Interviewer: The target is the PRC barrel domain of ribosome maturation factor RimM from Syntrophobacter fumaroxidans.

Target sequence: EGEYYHYRLIGLDIVTLDGESLGVLRKIIETGGNDVYVAEREGREILIPAIEDVIREIDLERKRMVVDLPEGL

Starting minibinder, 79 residues: SRERRFQRRPKIGIAEYLQLLLYEHAGKFPISSKEFTELFEKYLEGKREGDEKAMEEVRKKLSPKDLKFLESMVNMVLQ

Predicted structure:
């Protein structure tokens, strides 16, 4: 469900529900279960679990992925 | 492809668990360094292949805090 080929996802801008950019998706770590998306911003890496509670929207036309991360960061 | 699903975020234990882990590593601490990511990948490869020695080598290189974060992330994705 909601599956995409990885080459389509690399390069997406990953943003939170609040509109904060976490960086660009540079790598996907396959785990045998749900994947881990690695976003890169200014030399830092952010690991995002690719589960339904977290991945809210993938918009290939706008090259954007919306993620739901807890507030208070 | 289009938006697959829009779901209201449940306010249950899983949301609090994610908040604790992500905020400690993403908001107020580095979410990961390149080194941590590489160790995380080695750990997952070891787990997939049943290589307990490789997994233990990764554990030995991590602080207790980073190990807790690694194990929590593994639990979230391998449910």
């Amino acid at each position: 469900e909601g599956e995409y080929y990885h080459y389509r996802l690399i390069g997406l801008d990953i943003v939170t529900l609040d509109g904060e950019s976490l960086g660009v998706l540079r790598k996907i770590i396959e785990t045998g279960g749900n994947d881990v998306y690695v976003a890169e911003r200014e030399g830092r890496e952010i690991l995002i679990p690719a589960i339904e509670d977290v991945i809210r929207e993938i918009d290939l036309e706008r090259k954007r992925m919306v993620v739901d991360l807890p507030e208070g960061l | 492809s289009r938006e697959r699903r829009f779901q209201r975020r449940p306010k249950i234990g899983i949301a609090e668990y994610l908040q604790l882990l992500l905020y400690e590593h993403a908001g107020k601490f580095p979410i990961s360094s390149k080194e941590f990511t590489e160790l995380f990948e080695k750990y997952l490869e070891g787990k997939r292949e049943g290589d307990e020695k490789a997994m233990e080598e990764v554990r030995k290189k991590l602080s207790p805090k980073d190990l807790k974060f690694l194990e929590s992330m593994v639990n979230m994705v391998l449910q």

Where does the binder sit?

Designer: Its second and fourth helices lie against target strands carrying I29, V36, L47 and P49, and a loop carrying T31 and N34. All structures and binding effects here are computed, not measured. Each mutant is compared with the parent, the best design so far.

Interviewer: What do Y17→W, L18→F and V77→A do together?

Designer: Predicted affinity increases, and all three are kept. In helix 1, W17 lies against target L47 and P49, where tyrosine had no steady contact, and F18 rests on target P70, which leucine only grazed. In helix 4, A77 gives up valine's packing but hydrogen-bonds through its backbone to target T31 and N34. Larger aromatics plausibly suit this nonpolar surface, but the pose shifts and no single substitution can be credited.

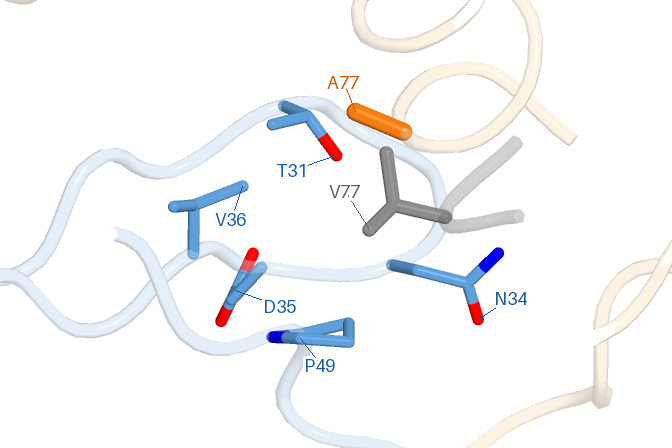
V77→A, with the old side chain gray, the new one orange, and target T31, N34, D35, V36 and P49 blue. These views use one predicted model apiece and draw its polar contacts as dashes; the text counts only contacts that most of the models share.

Interviewer: And I12→E?

Designer: It increases predicted affinity and is retained. Neither side chain at this loop position steadily touches the target. The pose shifts, bringing binder R4, R9 and L21 against target Y4, N34 and L73, respectively, so the benefit seems indirect.

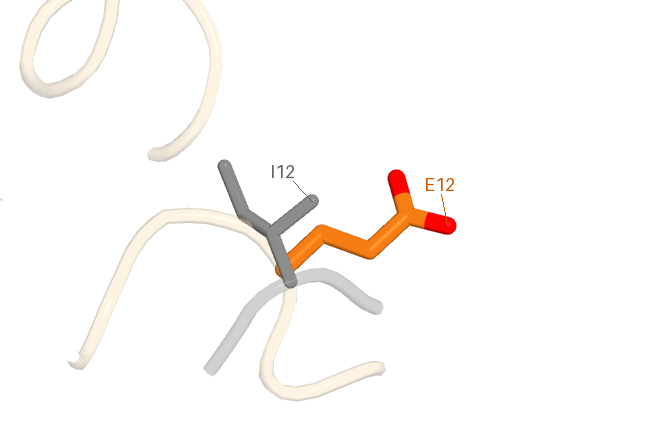
I12→E, with no target residue close enough to draw.

Interviewer: How about R2→K with W17→F?

Designer: Predicted affinity decreases, so the parent stays. Binder loop position 2 loses its contact with target G2. F17 still covers target L47 and P49 and adds I48, but loses V36 and the hydrogen bond to the L47 backbone. Phenylalanine lacks tryptophan's ring NH, which may explain the cost.

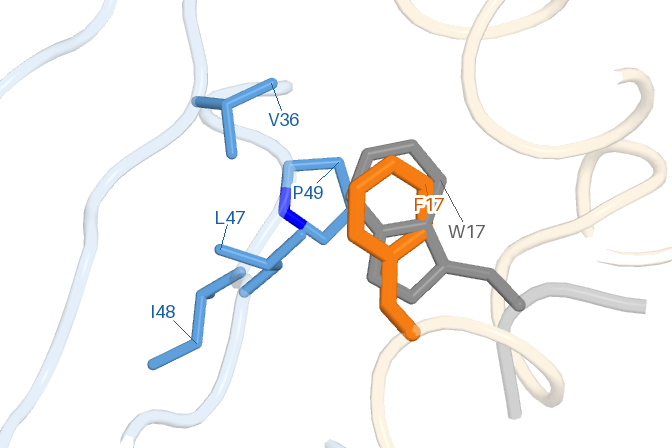
W17→F beside target V36, L47, I48 and P49.

Interviewer: What happens with E3→D?

Designer: Predicted affinity increases, making this the parent. Glutamate brushed target G2 and Y4, while the shorter aspartate has no steady partner. Elsewhere, binder Q7 gains a backbone hydrogen bond with target E52, and binder L21 reaches target L69. Perhaps the binder's opening loop settles better.

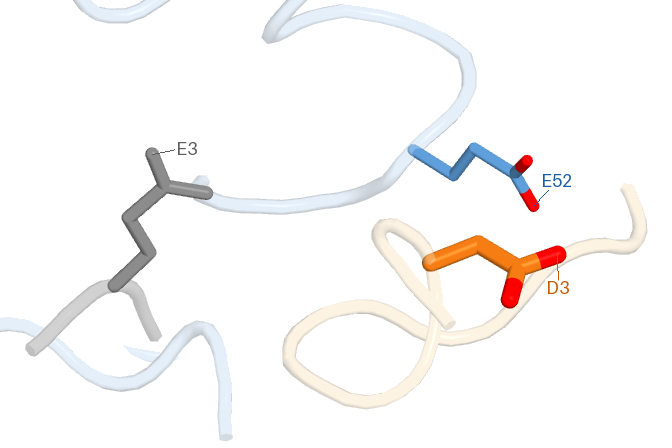
E3→D near target E52, with the old binder laid onto the new pose.

Interviewer: And Q7→F, W17→K and E41→L?

Designer: Predicted affinity decreases sharply, and none is kept. The mutant cannot be placed reliably. In the parent, Q7 bonds to the target's E52 backbone, W17 covers a nonpolar patch, and E41 forms a salt bridge with target K27. Putting charge on that patch or removing the bridge could each be costly.

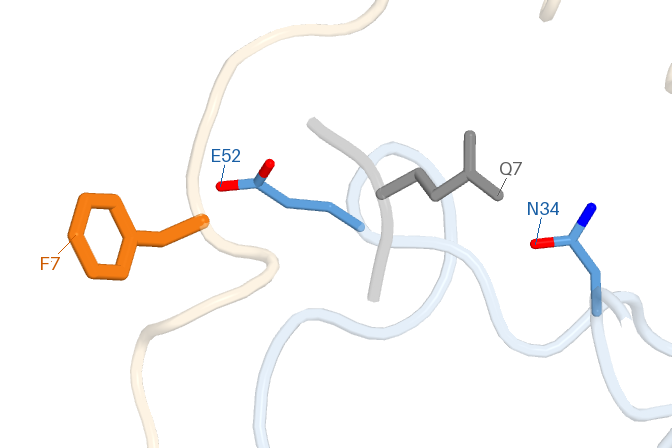
Q7→F near target N34 and E52, with the mutant laid onto the parent's pose.

Interviewer: What about F18→R with R48→M?

Designer: The pair decreases predicted affinity and is dropped. R18 gains a salt bridge and hydrogen bond with target D68, but abandons target V54 and L69. In helix 2, M48 touches target T31 as arginine did. The new polar contacts may not repay the lost aromatic packing, though binder Q7 also loses its backbone bond.

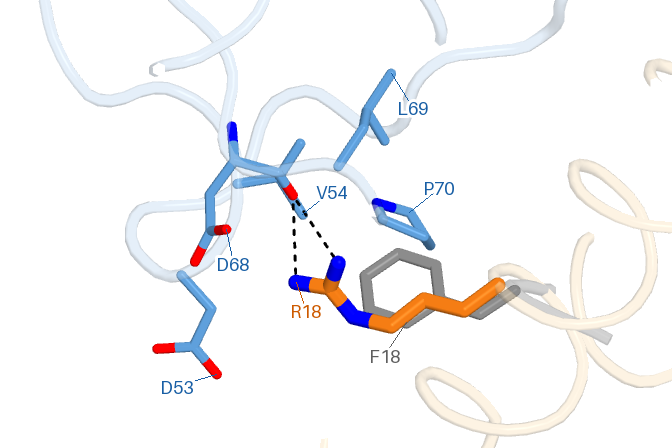
F18→R beside target D53, V54, D68, L69 and P70.

Interviewer: How does P10→G fare?

Designer: Predicted affinity decreases, so proline stays. Neither residue steadily contacts the target here, yet binder Q7 loses its bond to target E52, and binder M76 and A77 lose packing against target I51 and T31. Flexible glycine may loosen a loop that proline holds in shape.

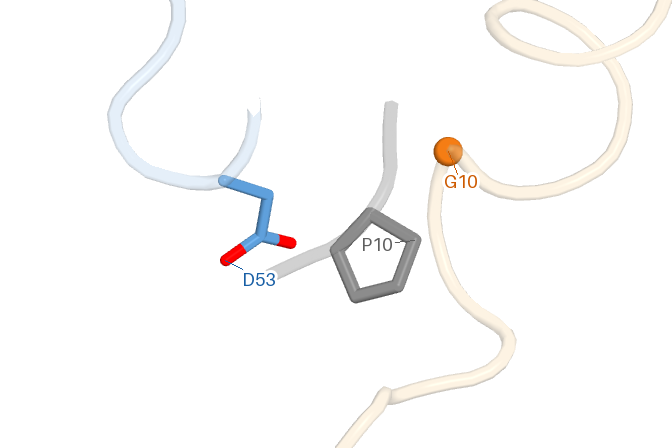
P10→G near target D53.

Interviewer: And F6→K with S33→F?

Designer: There is a large decrease in predicted affinity, and the parent stands. No dependable pose emerges. The parent's loop residue F6 nestles among target A50, I51, E52, I55 and I58, mostly nonpolar company for a lysine. Its S33, in helix 2, hydrogen-bonds to the target's E45 backbone, which a phenyl ring cannot do. Either substitution could be responsible.

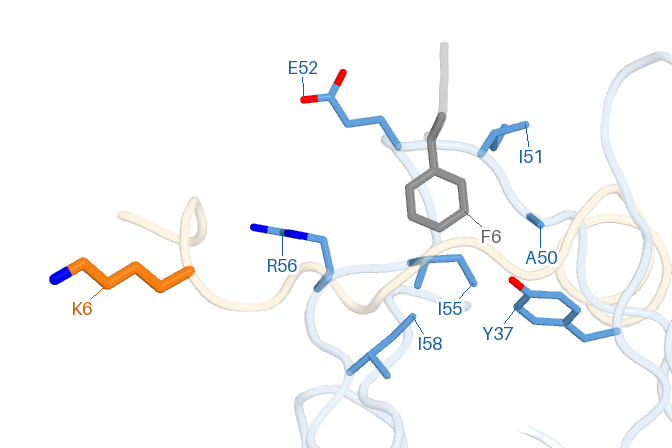
F6→K laid onto the parent's pose, near target Y37, A50, I51, E52, I55 and I58.

Interviewer: What comes of H25→A and E45→K?

Designer: Together they increase predicted affinity, and both carry forward. In helix 1, A25 keeps contact with target L73 but loses histidine's packing and hydrogen bond with target G72. Binder position 45, in helix 2, has no steady contact either way. The contacts do not explain the gain.

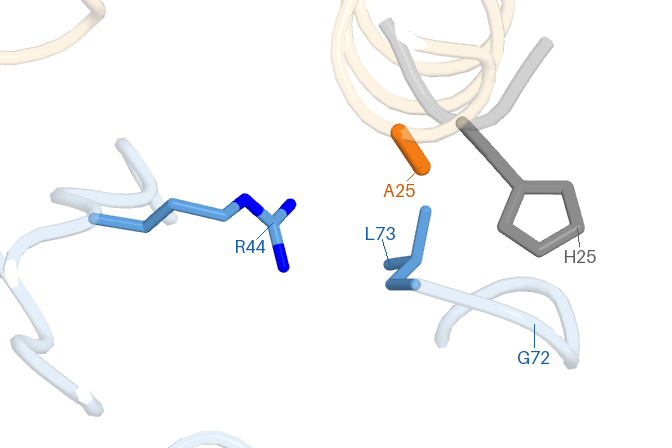
H25→A beside target R44, G72 and L73.

Interviewer: And L22→E?

Designer: Predicted affinity decreases, and leucine remains. From helix 1 it leans on target P70 and L73, whereas glutamate meets G72 and L73. A carboxylate probably suits this nonpolar stretch less well.

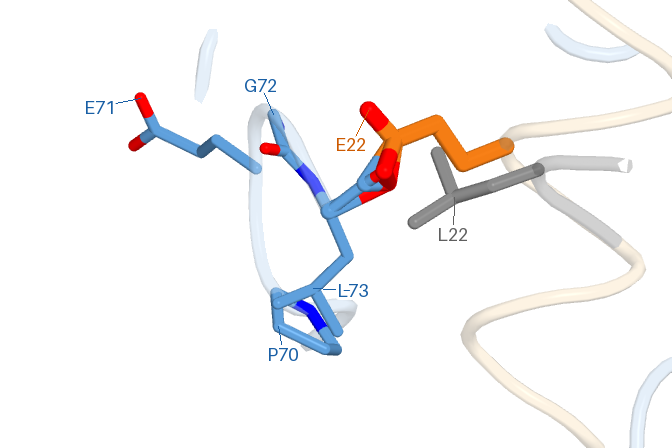
L22→E beside target P70, E71, G72 and L73.

Interviewer: What does F40→H do?

Designer: It decreases predicted affinity steeply and is discarded. F40, in helix 2, sits on target I29, V36 and L47, while the mutant has no reliable placement. Histidine is also aromatic but smaller and more polar, suggesting that this patch needs hydrophobic cover.

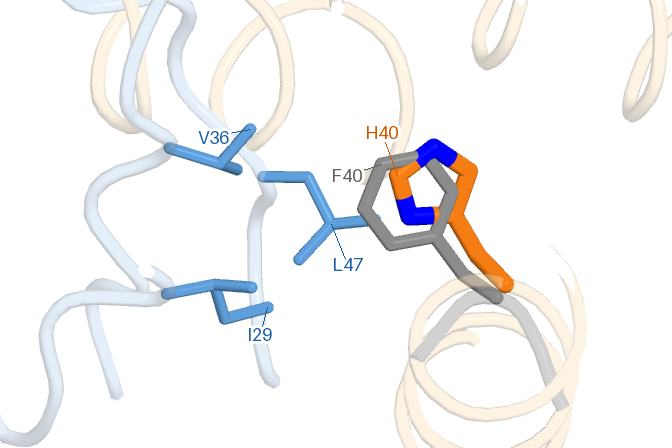
F40→H laid onto the parent's pose, beside target I29, V36 and L47.

Interviewer: How about F29→L?

Designer: Predicted affinity increases, and L29 joins the parent. This loop position makes no steady target contact with either side chain, so the reason is unclear.

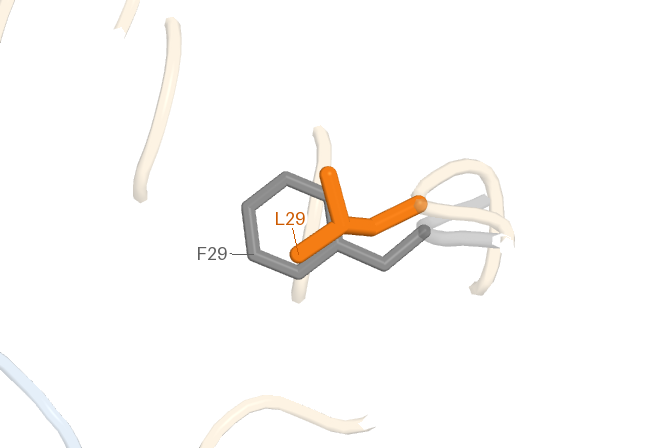
F29→L, with no target residue near enough to show.

Interviewer: And R2→K alone?

Designer: Predicted affinity is about unchanged, so R2 stays. Neither residue holds the target in this setting, and binder Q7 loses a hydrogen bond to target G33 at little apparent cost. That points toward W17→F as the earlier problem, although the parent has since changed.

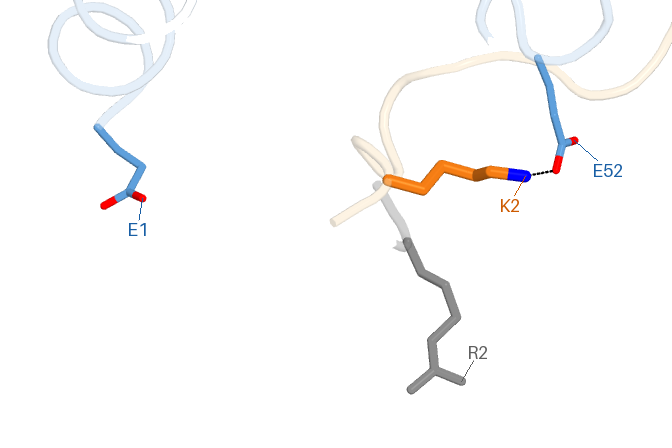
R2→K near target E1 and E52.

Interviewer: What about R5→K with R48→M?

Designer: Predicted affinity holds roughly level, and neither is adopted. Binder loop position 5 loses only glancing contact with target H6 and L9. M48 keeps the packing against target T31 without arginine's hydrogen bond. That bond looks dispensable, making F18→R the likelier cause of the earlier decrease.

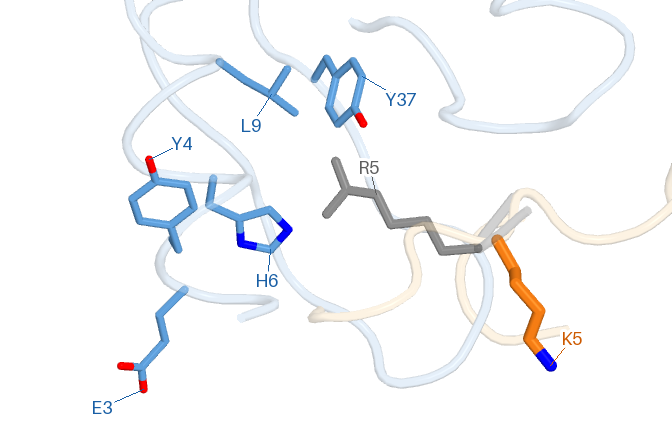
R5→K near target E3, Y4, H6, L9 and Y37.

Interviewer: And D3→K?

Designer: Predicted affinity hardly moves, and D3 remains. Lysine grazes target Y5, where aspartate had no steady partner, and binder R4 reaches target I58. Charge at this loop position seems to matter little.

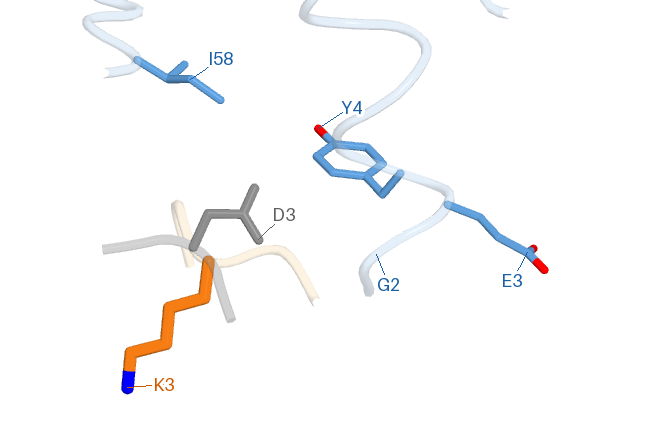
D3→K near target G2, E3, Y4 and I58.

Interviewer: What happens with P10→I and A25→H?

Designer: Predicted affinity decreases greatly, so both are dropped. In this parent P10 touches target I51, which isoleucine fails to do, and binder F6 loses target I55 and I58. H25 regains its bond to target G72. A disturbed opening loop would fit the glycine result, but histidine may contribute too.

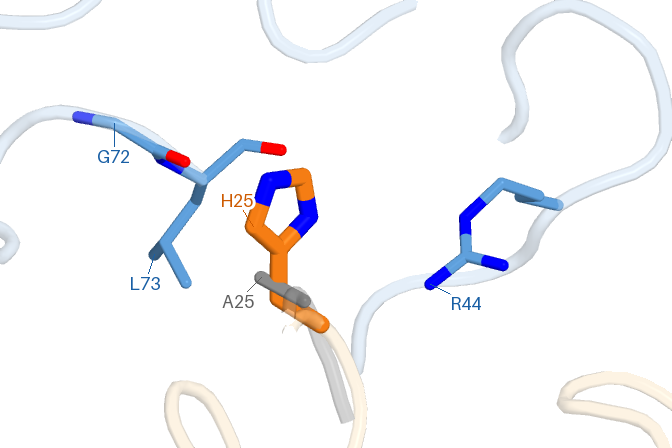
A25→H beside target R44, G72 and L73.

Interviewer: And R2→N, A25→V and E41→Y?

Designer: A large decrease in predicted affinity leaves the parent in place. Position 2 still has no steady partner, V25 loses target L73, and Y41 loses both the salt bridge to target K27 and contact with target I29. The pose shifts, and binder F6 again leaves target I55 and I58. The lost charge pair or extra bulk at position 25 could be responsible.

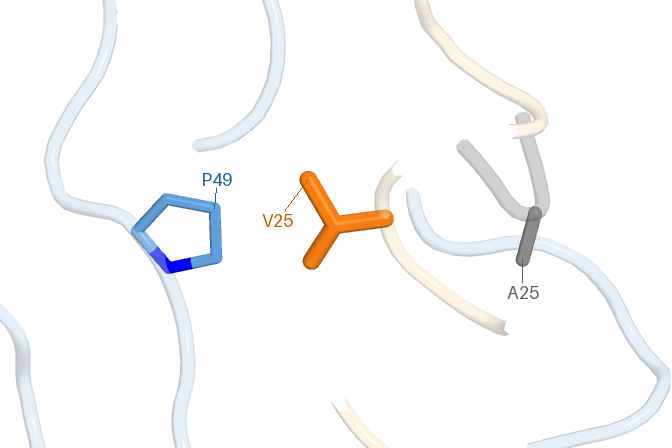
A25→V near target P49, with the old binder laid onto the new pose.

Interviewer: Which design is best overall?

Designer: The one carrying E3→D, I12→E, Y17→W, L18→F, H25→A, F29→L, E45→K and V77→A. Its predicted affinity is far above the start's, and its interface is modelled with confidence.

Final sequence: SRDRRFQRRPKEGIAEWFQLLLYEAAGKLPISSKEFTELFEKYLKGKREGDEKAMEEVRKKLSPKDLKFLESMVNMALQ

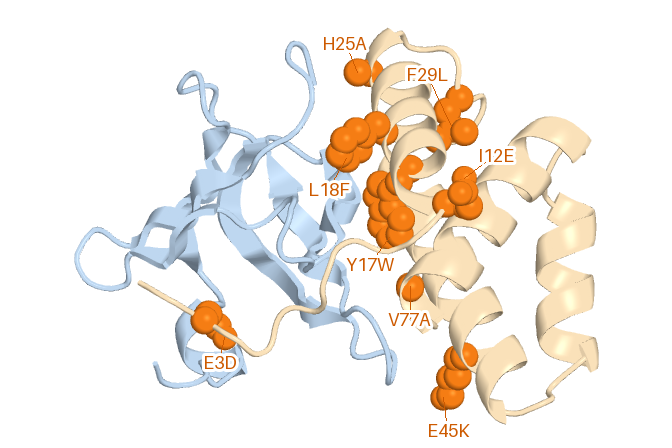
The final complex, with the target pale blue, the binder pale orange, and side chains that differ from the start as orange spheres.

Interviewer: What does this target want from a binder?

Designer: The predictions favor hydrophobic cover on several patches. Binder F40 covers target I29, V36 and L47, with W17 alongside, also donating a hydrogen bond to the target backbone. Binder F18 and L22 cover the region around target P70, and binder F6 fits against target I51, I55 and I58. The evidence is cleanest for F40 and L22, each substituted alone.

Around these, the predictions favor proline at binder position 10 and, less certainly, an acid at 41 facing target K27 and small residues at 25 and 77. Binder positions 2, 3, 5 and 48 tolerate some change, while 12 and 29 matter without steady contact. They disfavor loosening the opening loop or putting polar or charged side chains on the hydrophobic patches, even when a new salt bridge comes in exchange.